The target is an AIM24 family protein from Acidobacteriota.

Target sequence: MTRHENEVFENQHVVLDEGVFVNCTFKNCSLEYAGGDVYVQNCTGEGCQLVWRGAAQRTVFLLQGLGLMVAPAPPAGAQPASRVQ

Starting nanobody, numbered sequentially along the chain: QVQLVESGGGLVQAGGSLRLSCAASGFIYLIFEMAWFRRAPGKEREFVAAILLFLGMTYYADSVKGRFTISRDHAKNTVSLQMNSLRPEDTAVYYCAAKPLTGGIQLFSFNPDYWGQGTRVTVSA

The two are predicted to dock like this:
């Protein structure tokens, strides 16, 4: 795995797979994840996008297609409101 | 159904600390982004901190950097907000919020899909 410590990534496309990121900052980055091993500790991001690829993308799409992202039961209790009382 | 239940609010003196917790259920925890927002009396709701649950990557509002820490507990499906060096201007109702990470998604976009009911934090001088 490739190790990054105390680095600042700016305006870059960053592949997360097989990476170790410790005390890193991501500014205006595209962050790609395809399902590989990744370790992230004490990292922050601003203006970033997450891009699913490969097996990760297919898994997310499968979970969505099977209705497993959210419990399928009709709402019966409190729901998030767009306004707080 | 998605449920977000906040706890840990209360009264504390300036300079003190509190730890808020948000219990999350009804969704695949790791493929969501979670956040804390707050609403002070007479003001609009504002962003405080967020975390990508699968990576642990965080983002903080400038007003809380260095004082607040957002964290996750995969075993309990909770997100916590450790608030240190509290100030009277941190007085607000704090809300837990969540957004699914689907497709090529803008992180920390501040438009969550799900909200909790809130927990009140009062910081006295």
């Amino acid at each position: 795995m490739t190790r990054h410590e105390n680095e600042v990534f700016e305006n870059q496309h960053v592949v997360l797979d097989e990476g170790v990121f410790v005390n890193c900052t991501f500014k205006n980055c595209s962050l790609e994840y395809a399902g590989g091993d990744v370790y992230v500790q004490n990292c922050t991001g601003e203006g970033c996008q997450l891009v699913w690829r490969g097996a990760a993308q297919r898994t997310v799409f499968l979970l969505q297609g099977l209705g497993l992202m959210v419990a399928p039961a009709p709402p019966a209790g409190a729901q998030p409101a767009s306004r707080v009382q | 159904q998605v449920q977000l239940v906040e706890s840990g609010g209360g009264l504390v003196q300036a300079g003190g600390s509190l730890r808020l917790s948000c219990a999350a259920s009804g969704f695949i925890y790791l493929i969501f982004e979670m956040a804390w927002f707050r609403r002070a009396p007479g003001k609009e709701r504002e962003f405080v901190a967020a975390i990508l649950l699968f990576l642990g990557m965080t983002y903080y509002a400038d007003s809380v950097k260095g004082r607040f820490t957002i964290s996750r507990d995969h075993a309990k499906n909770t997100v916590s907000l450790q608030m240190n060096s509290l100030r009277p201007e941190d007085t607000a109702v704090y809300y837990c919020a969540a957004k699914p990470l689907t497709g090529g998604i803008q992180l920390f976009s501040f438009n969550p899909d799900y909200w909790g009911q809130g927990t009140r934090v009062t910081v006295s001088a």

All structures and outcomes here are computed predictions, untested by experiment.

## Trial 1: I28M/M57W/T58Y/Y114F

Problem: The binder's I28 touches target L68 and M69, its M57 lies against target F26, L31, T44 and G45, its T58 hydrogen-bonds to target C43 and G45, and its Y114 grazes target V70. Would I28M/M57W/T58Y/Y114F make the modelled complex more or less stable?

Solution: Much less stable, so the starting design remains the running best. No reliable pose emerges, and no single swap can be blamed.

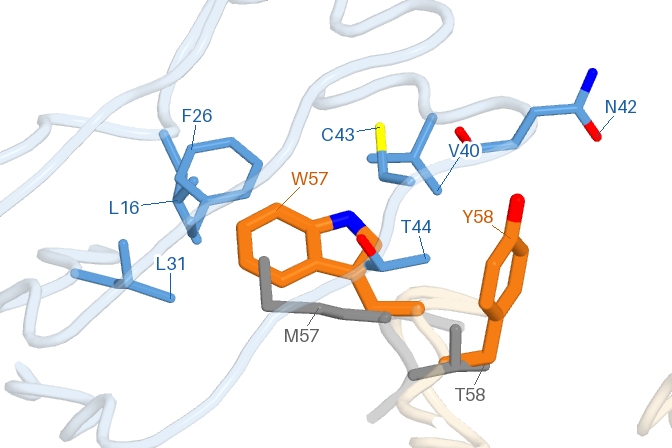
M57W and T58Y near target F26, L31, C43 and T44, with old side chains gray, new ones orange and target residues blue. Each close-up shows one of several predicted models, with close polar atoms joined by dashes; a bond that most other predictions lack is treated as absent in the text.

## Trial 2: Q106W

Problem: In the binder's CDR3 loop, Q106 hydrogen-bonds to the backbone of target C48. Is Q106W predicted to bind more strongly than the running best?

Solution: No, more weakly. Tryptophan rests against target G47, C48 and Q49, but the hydrogen bond disappears and the binder shifts, giving up contacts with target V70 and A71. Those losses probably outweigh the added packing.

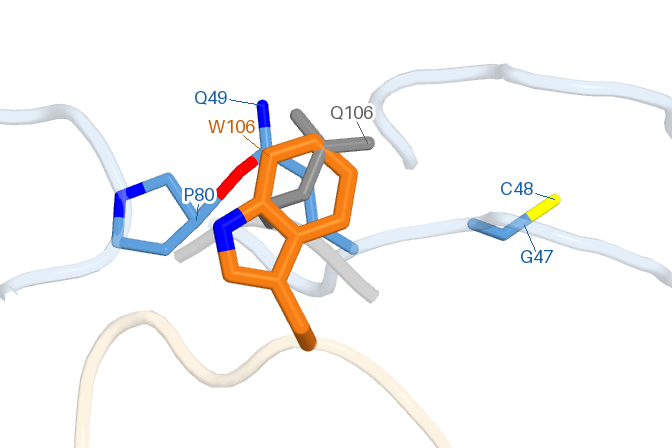
Q106W beside target G47, C48 and Q49.

## Trial 3: G56I

Problem: Binder G56, in CDR2, just brushes target C43. Does G56I strengthen predicted binding?

Solution: No, it gets far weaker. Isoleucine brushes the same residue, so contacts don't explain the drop. The loop may need a backbone shape that glycine adopts more easily.

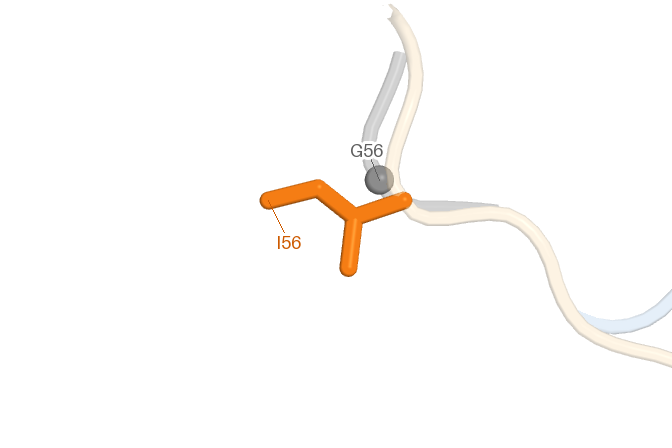
G56I, with no target residue close enough to draw.

## Trial 4: L55Y

Problem: Binder L55, in CDR2, nestles against target L16, V38 and V40. Up, down or flat: predicted binding after L55Y?

Solution: Far down, with no dependable pose. Tyrosine's ring and hydroxyl may be too large and polar for this greasy patch.

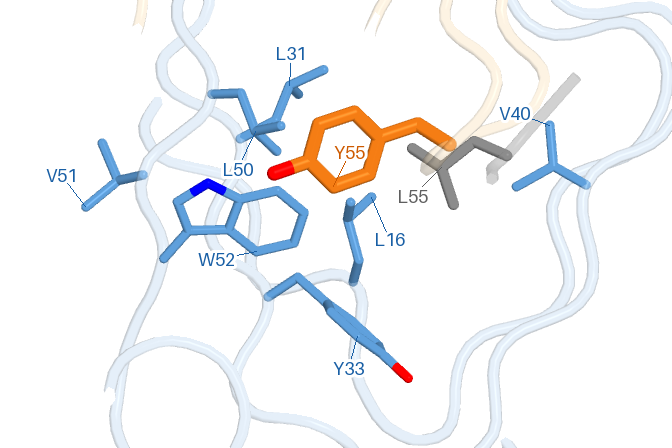
L55Y laid onto the earlier pose, near target L16, Y33, V40 and W52.

## Trial 5: D113F

Problem: Binder D113, in CDR3, has no consistent target contact. With D113F, would the computed complex be more or less stable?

Solution: Less stable. Phenylalanine reaches target A71, but the pose moves, and binder G26 and I28 lose their backbone hydrogen bonds to target A71 and M69. That looks like a poor trade.

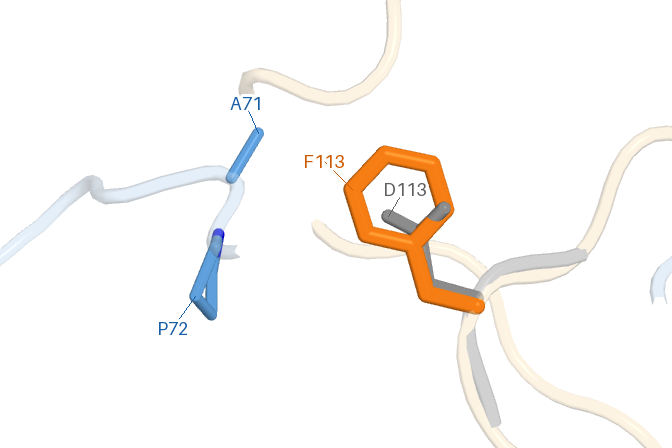
D113F by target A71 and P72, with the old binder laid onto the new pose.

## Trial 6: F108N

Problem: Binder F108, in CDR3, rests on target G45. Is the F108N variant expected to be a stronger binder than the running best?

Solution: No, much weaker, and its placement is uncertain. Glycine leaves the target's backbone exposed, and a flat ring probably covers it better than a small polar amide.

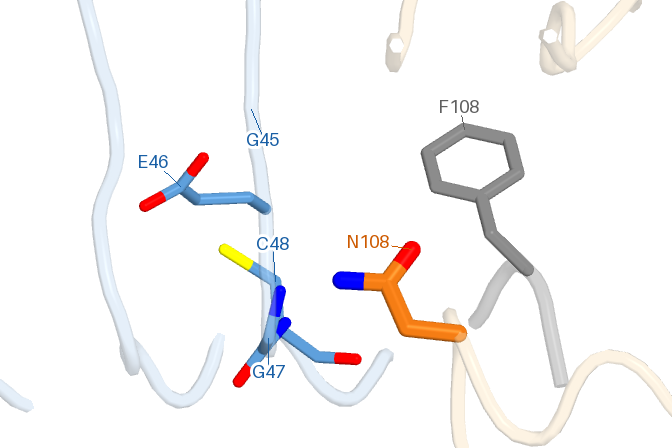
F108N near target G45, E46, G47 and C48.

## Trial 7: Y114N

Problem: Binder Y114, at the end of CDR3, only grazes target V70. Does Y114N strengthen modelled binding?

Solution: No, it weakens. Asparagine makes no lasting contact, and in the shifted pose binder V2, G26 and F27 let go of target V70 and A71. The tyrosine ring may brace this part of the binder.

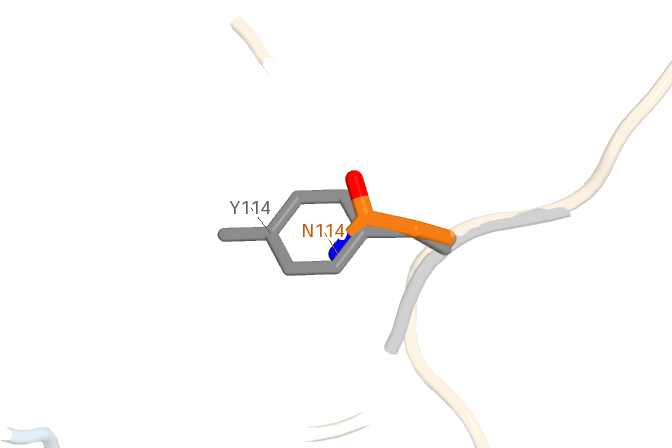
Y114N, with the old binder laid onto the new pose and no target residue in range.

## Trial 8: G26L

Problem: Binder G26, in CDR1, shares a backbone hydrogen bond with target A71. After G26L, is predicted binding up, down or flat?

Solution: Sharply down. Leucine finds no steady partner, the binder moves, and neighboring contacts with target M69 and V70 are lost. Glycine probably lets the backbones line up here.

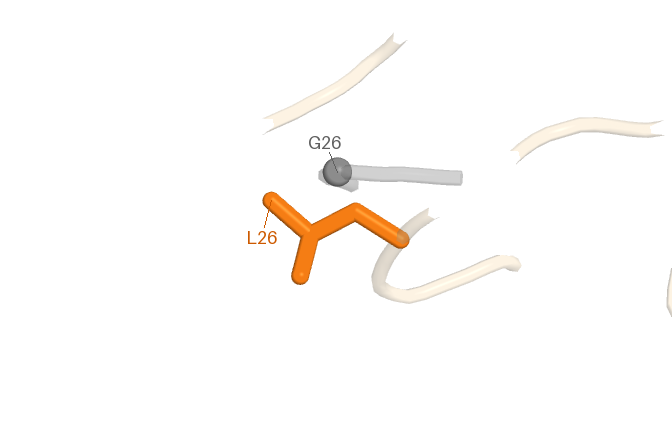
G26L, with the old binder overlaid on the new pose and no target residue nearby.

## Trial 9: L101I

Problem: Binder L101, in CDR3, touches target L50 and makes a backbone hydrogen bond to target W52. Would L101I leave the predicted complex more or less stable?

Solution: More stable, and L101I joins the running best. Isoleucine keeps both interactions and also presses against target W52, perhaps because it branches closer to the backbone. Target L50 gains a backbone bond with binder G104 but loses touch with binder F54.

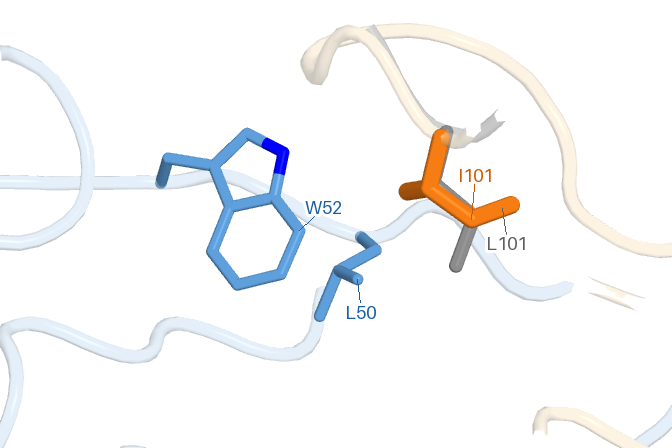
L101I with target L50 and W52.

## Trial 10: I28T

Problem: In the running best, CDR1's I28 leans on target L63 and pairs backbones with target M69. Is I28T predicted to be the stronger binder?

Solution: No, the weaker. Threonine keeps the pairing and adds a hydrogen bond to the backbone of target L68, but loses target L63. Hydrophobic packing seems worth more here.

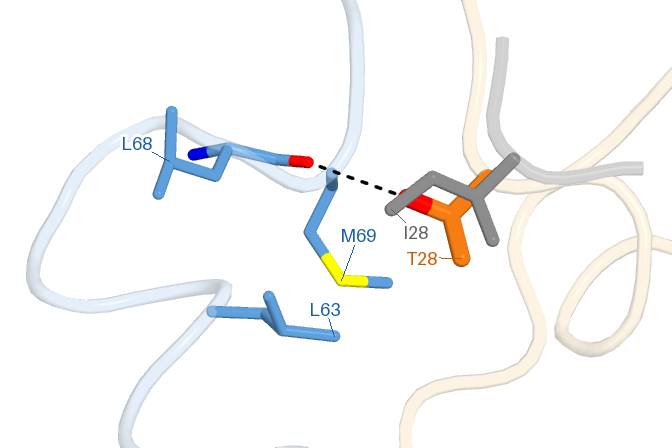
I28T among target L63, L68 and M69.

## Trial 11: I105G

Problem: Binder I105, in CDR3, now only skims target C48, Q49 and L50. Does I105G strengthen computed binding?

Solution: Yes, and it is carried forward. Binder G105 takes over from G104 in bonding to the backbone of target L50. Binder F54 regains that leucine, and binder T102 gains contacts with target W52 and V60. Shedding an underused side chain may let the loop settle.

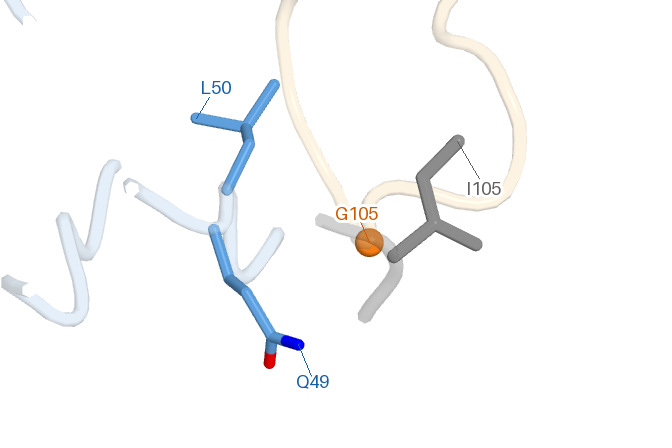
I105G alongside target Q49 and L50.

## Trial 12: Y29F

Problem: Binder Y29, in CDR1, makes no persistent target contact. Up, down or flat: expected binding after Y29F?

Solution: Flat, so the swap is not kept. Phenylalanine doesn't engage the target either, suggesting the hydroxyl matters little, although binder M57 loses contact with target F26.

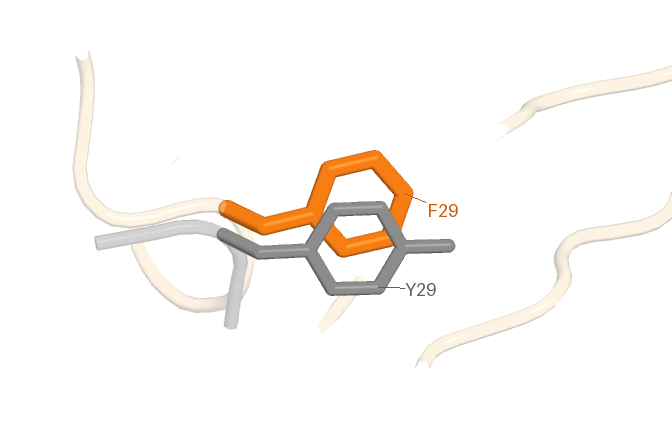
Y29F, with no target residue near enough to show.

## Trial 13: G103I

Problem: Binder G103, in CDR3, lightly touches target W52. Would the modelled complex be more or less stable with G103I?

Solution: Less stable. Isoleucine meets target W52, V60, F61 and Q64, but binder I101 and T102 lose their backbone hydrogen bonds to target W52. The added bulk probably pushes the loop out of position.

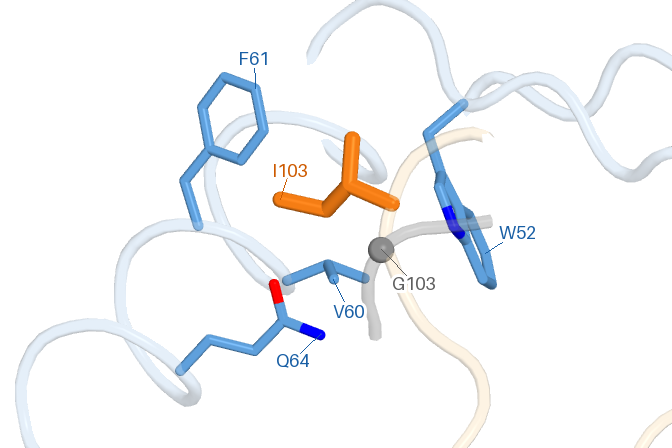
G103I against target W52, V60, F61 and Q64.

## Trial 14: G104Y

Problem: Binder G104, also in CDR3, has only glancing contact with target L50 and W52. Is G104Y a stronger predicted binder than the running best?

Solution: No, weaker. Tyrosine reaches target V51, while binder T102 loses its hydrogen bond to target W52 and its packing with target M69. Again, bulk appears to unsettle the loop.

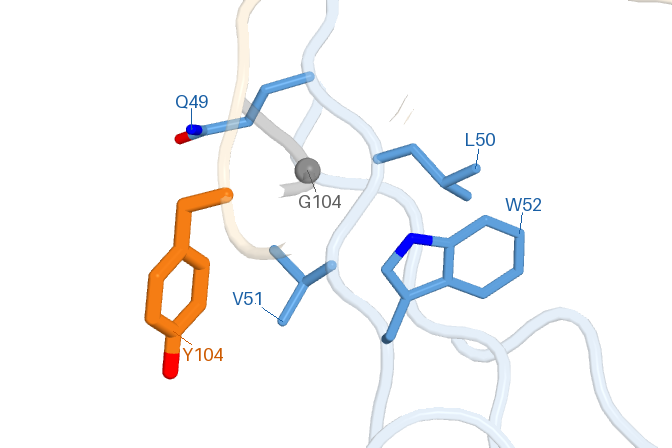
G104Y beside target Q49, L50, V51 and W52.

## Trial 15: T58V

Problem: Binder T58, in CDR2, pairs its backbone with target C43 and G45, and its hydroxyl also bonds to that cysteine's backbone. Does T58V strengthen predicted binding?

Solution: No, it stays about the same, and the running best is unchanged. Similarly shaped valine keeps the pairing and lies against target T44, which may offset the lost hydroxyl bond.

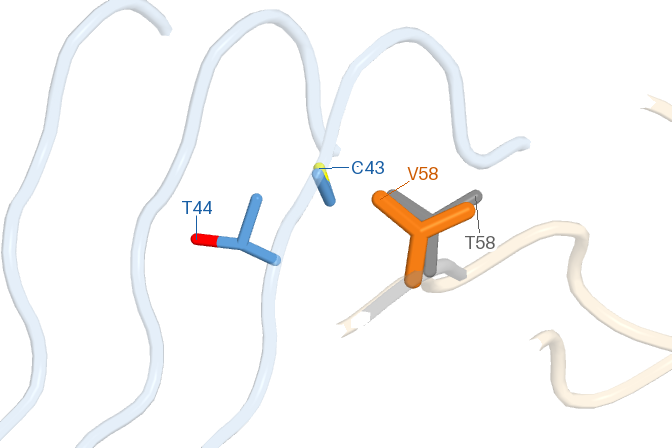
T58V next to target C43 and T44.

## Trial 16: M57I/T58V/Y59N/F110Y

Problem: In CDR2, M57 contacts target F26, L31, T44 and G45, T58 bonds to target C43 and G45, and Y59 touches target E46. CDR3's F110 has no regular target contact. Up, down or flat: modelled binding after M57I/T58V/Y59N/F110Y?

Solution: Up, and all four swaps are kept. Binder I57 sits against target F26, C43 and T44, and binder V58 retains the backbone pairing while touching target T44. Binder N59 meets target G45, and binder Y110 remains unengaged.

Isoleucine and valine favor extended backbones, which may suit pairing with this target strand. T58V alone is neutral, so the gain presumably involves the other swaps, but none is isolated.

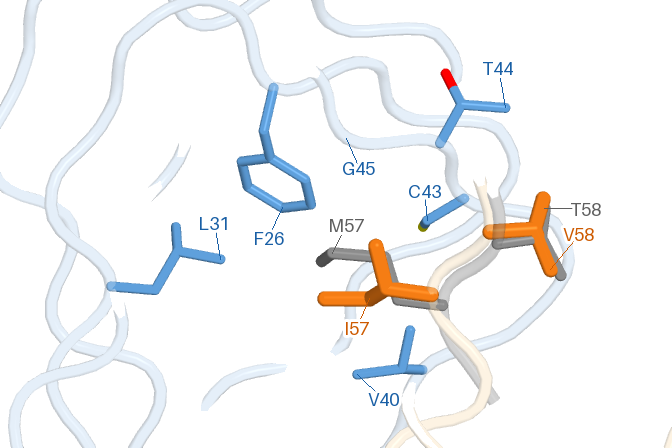
M57I and T58V by target F26, C43, T44 and G45.

## What this target wants

The overall best carries M57I/T58V/Y59N/L101I/I105G/F110Y and is predicted to bind far better than the start, with a confidently modelled interface.

Final sequence: QVQLVESGGGLVQAGGSLRLSCAASGFIYLIFEMAWFRRAPGKEREFVAAILLFLGIVNYADSVKGRFTISRDHAKNTVSLQMNSLRPEDTAVYYCAAKPITGGGQLFSYNPDYWGQGTRVTVSA

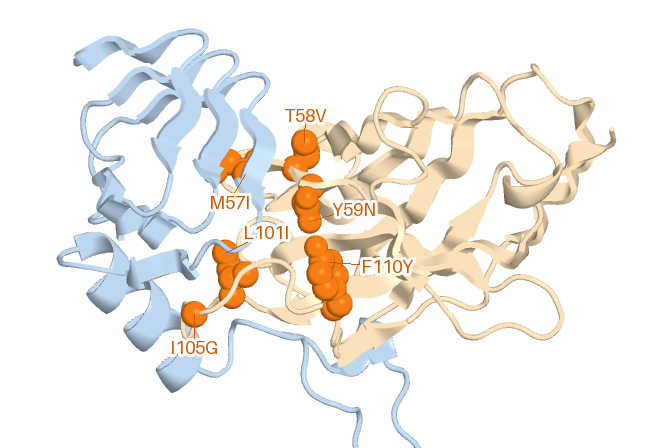
The final complex, with the target pale blue, the binder pale orange and changed side chains as orange spheres.

The predictions favor backbone pairing with hydrophobic packing alongside it. Binder Q1, G26 and I28 pair with the target loop at M69 and A71. Binder position 58, as threonine or valine, pairs with target C43 and G45. In CDR3, I101, T102, G105 and L107 bond along the target from C48 to W52.

For the binder's side chains, the predictions favor aliphatic residues at 28, 55 and 57, isoleucine over leucine at 101, and aromatic rings at 108 and 114. Binder F54 also covers target Y33 and W52, though no trial tests it. Glycine is preferred over the larger residues tried at binder positions 26, 56, 103, 104 and 105.

They disfavor polar replacements at the binder's hydrophobic positions 28, 55 and 108, and bulky additions that gain local packing at the cost of hydrogen bonds involving the backbone.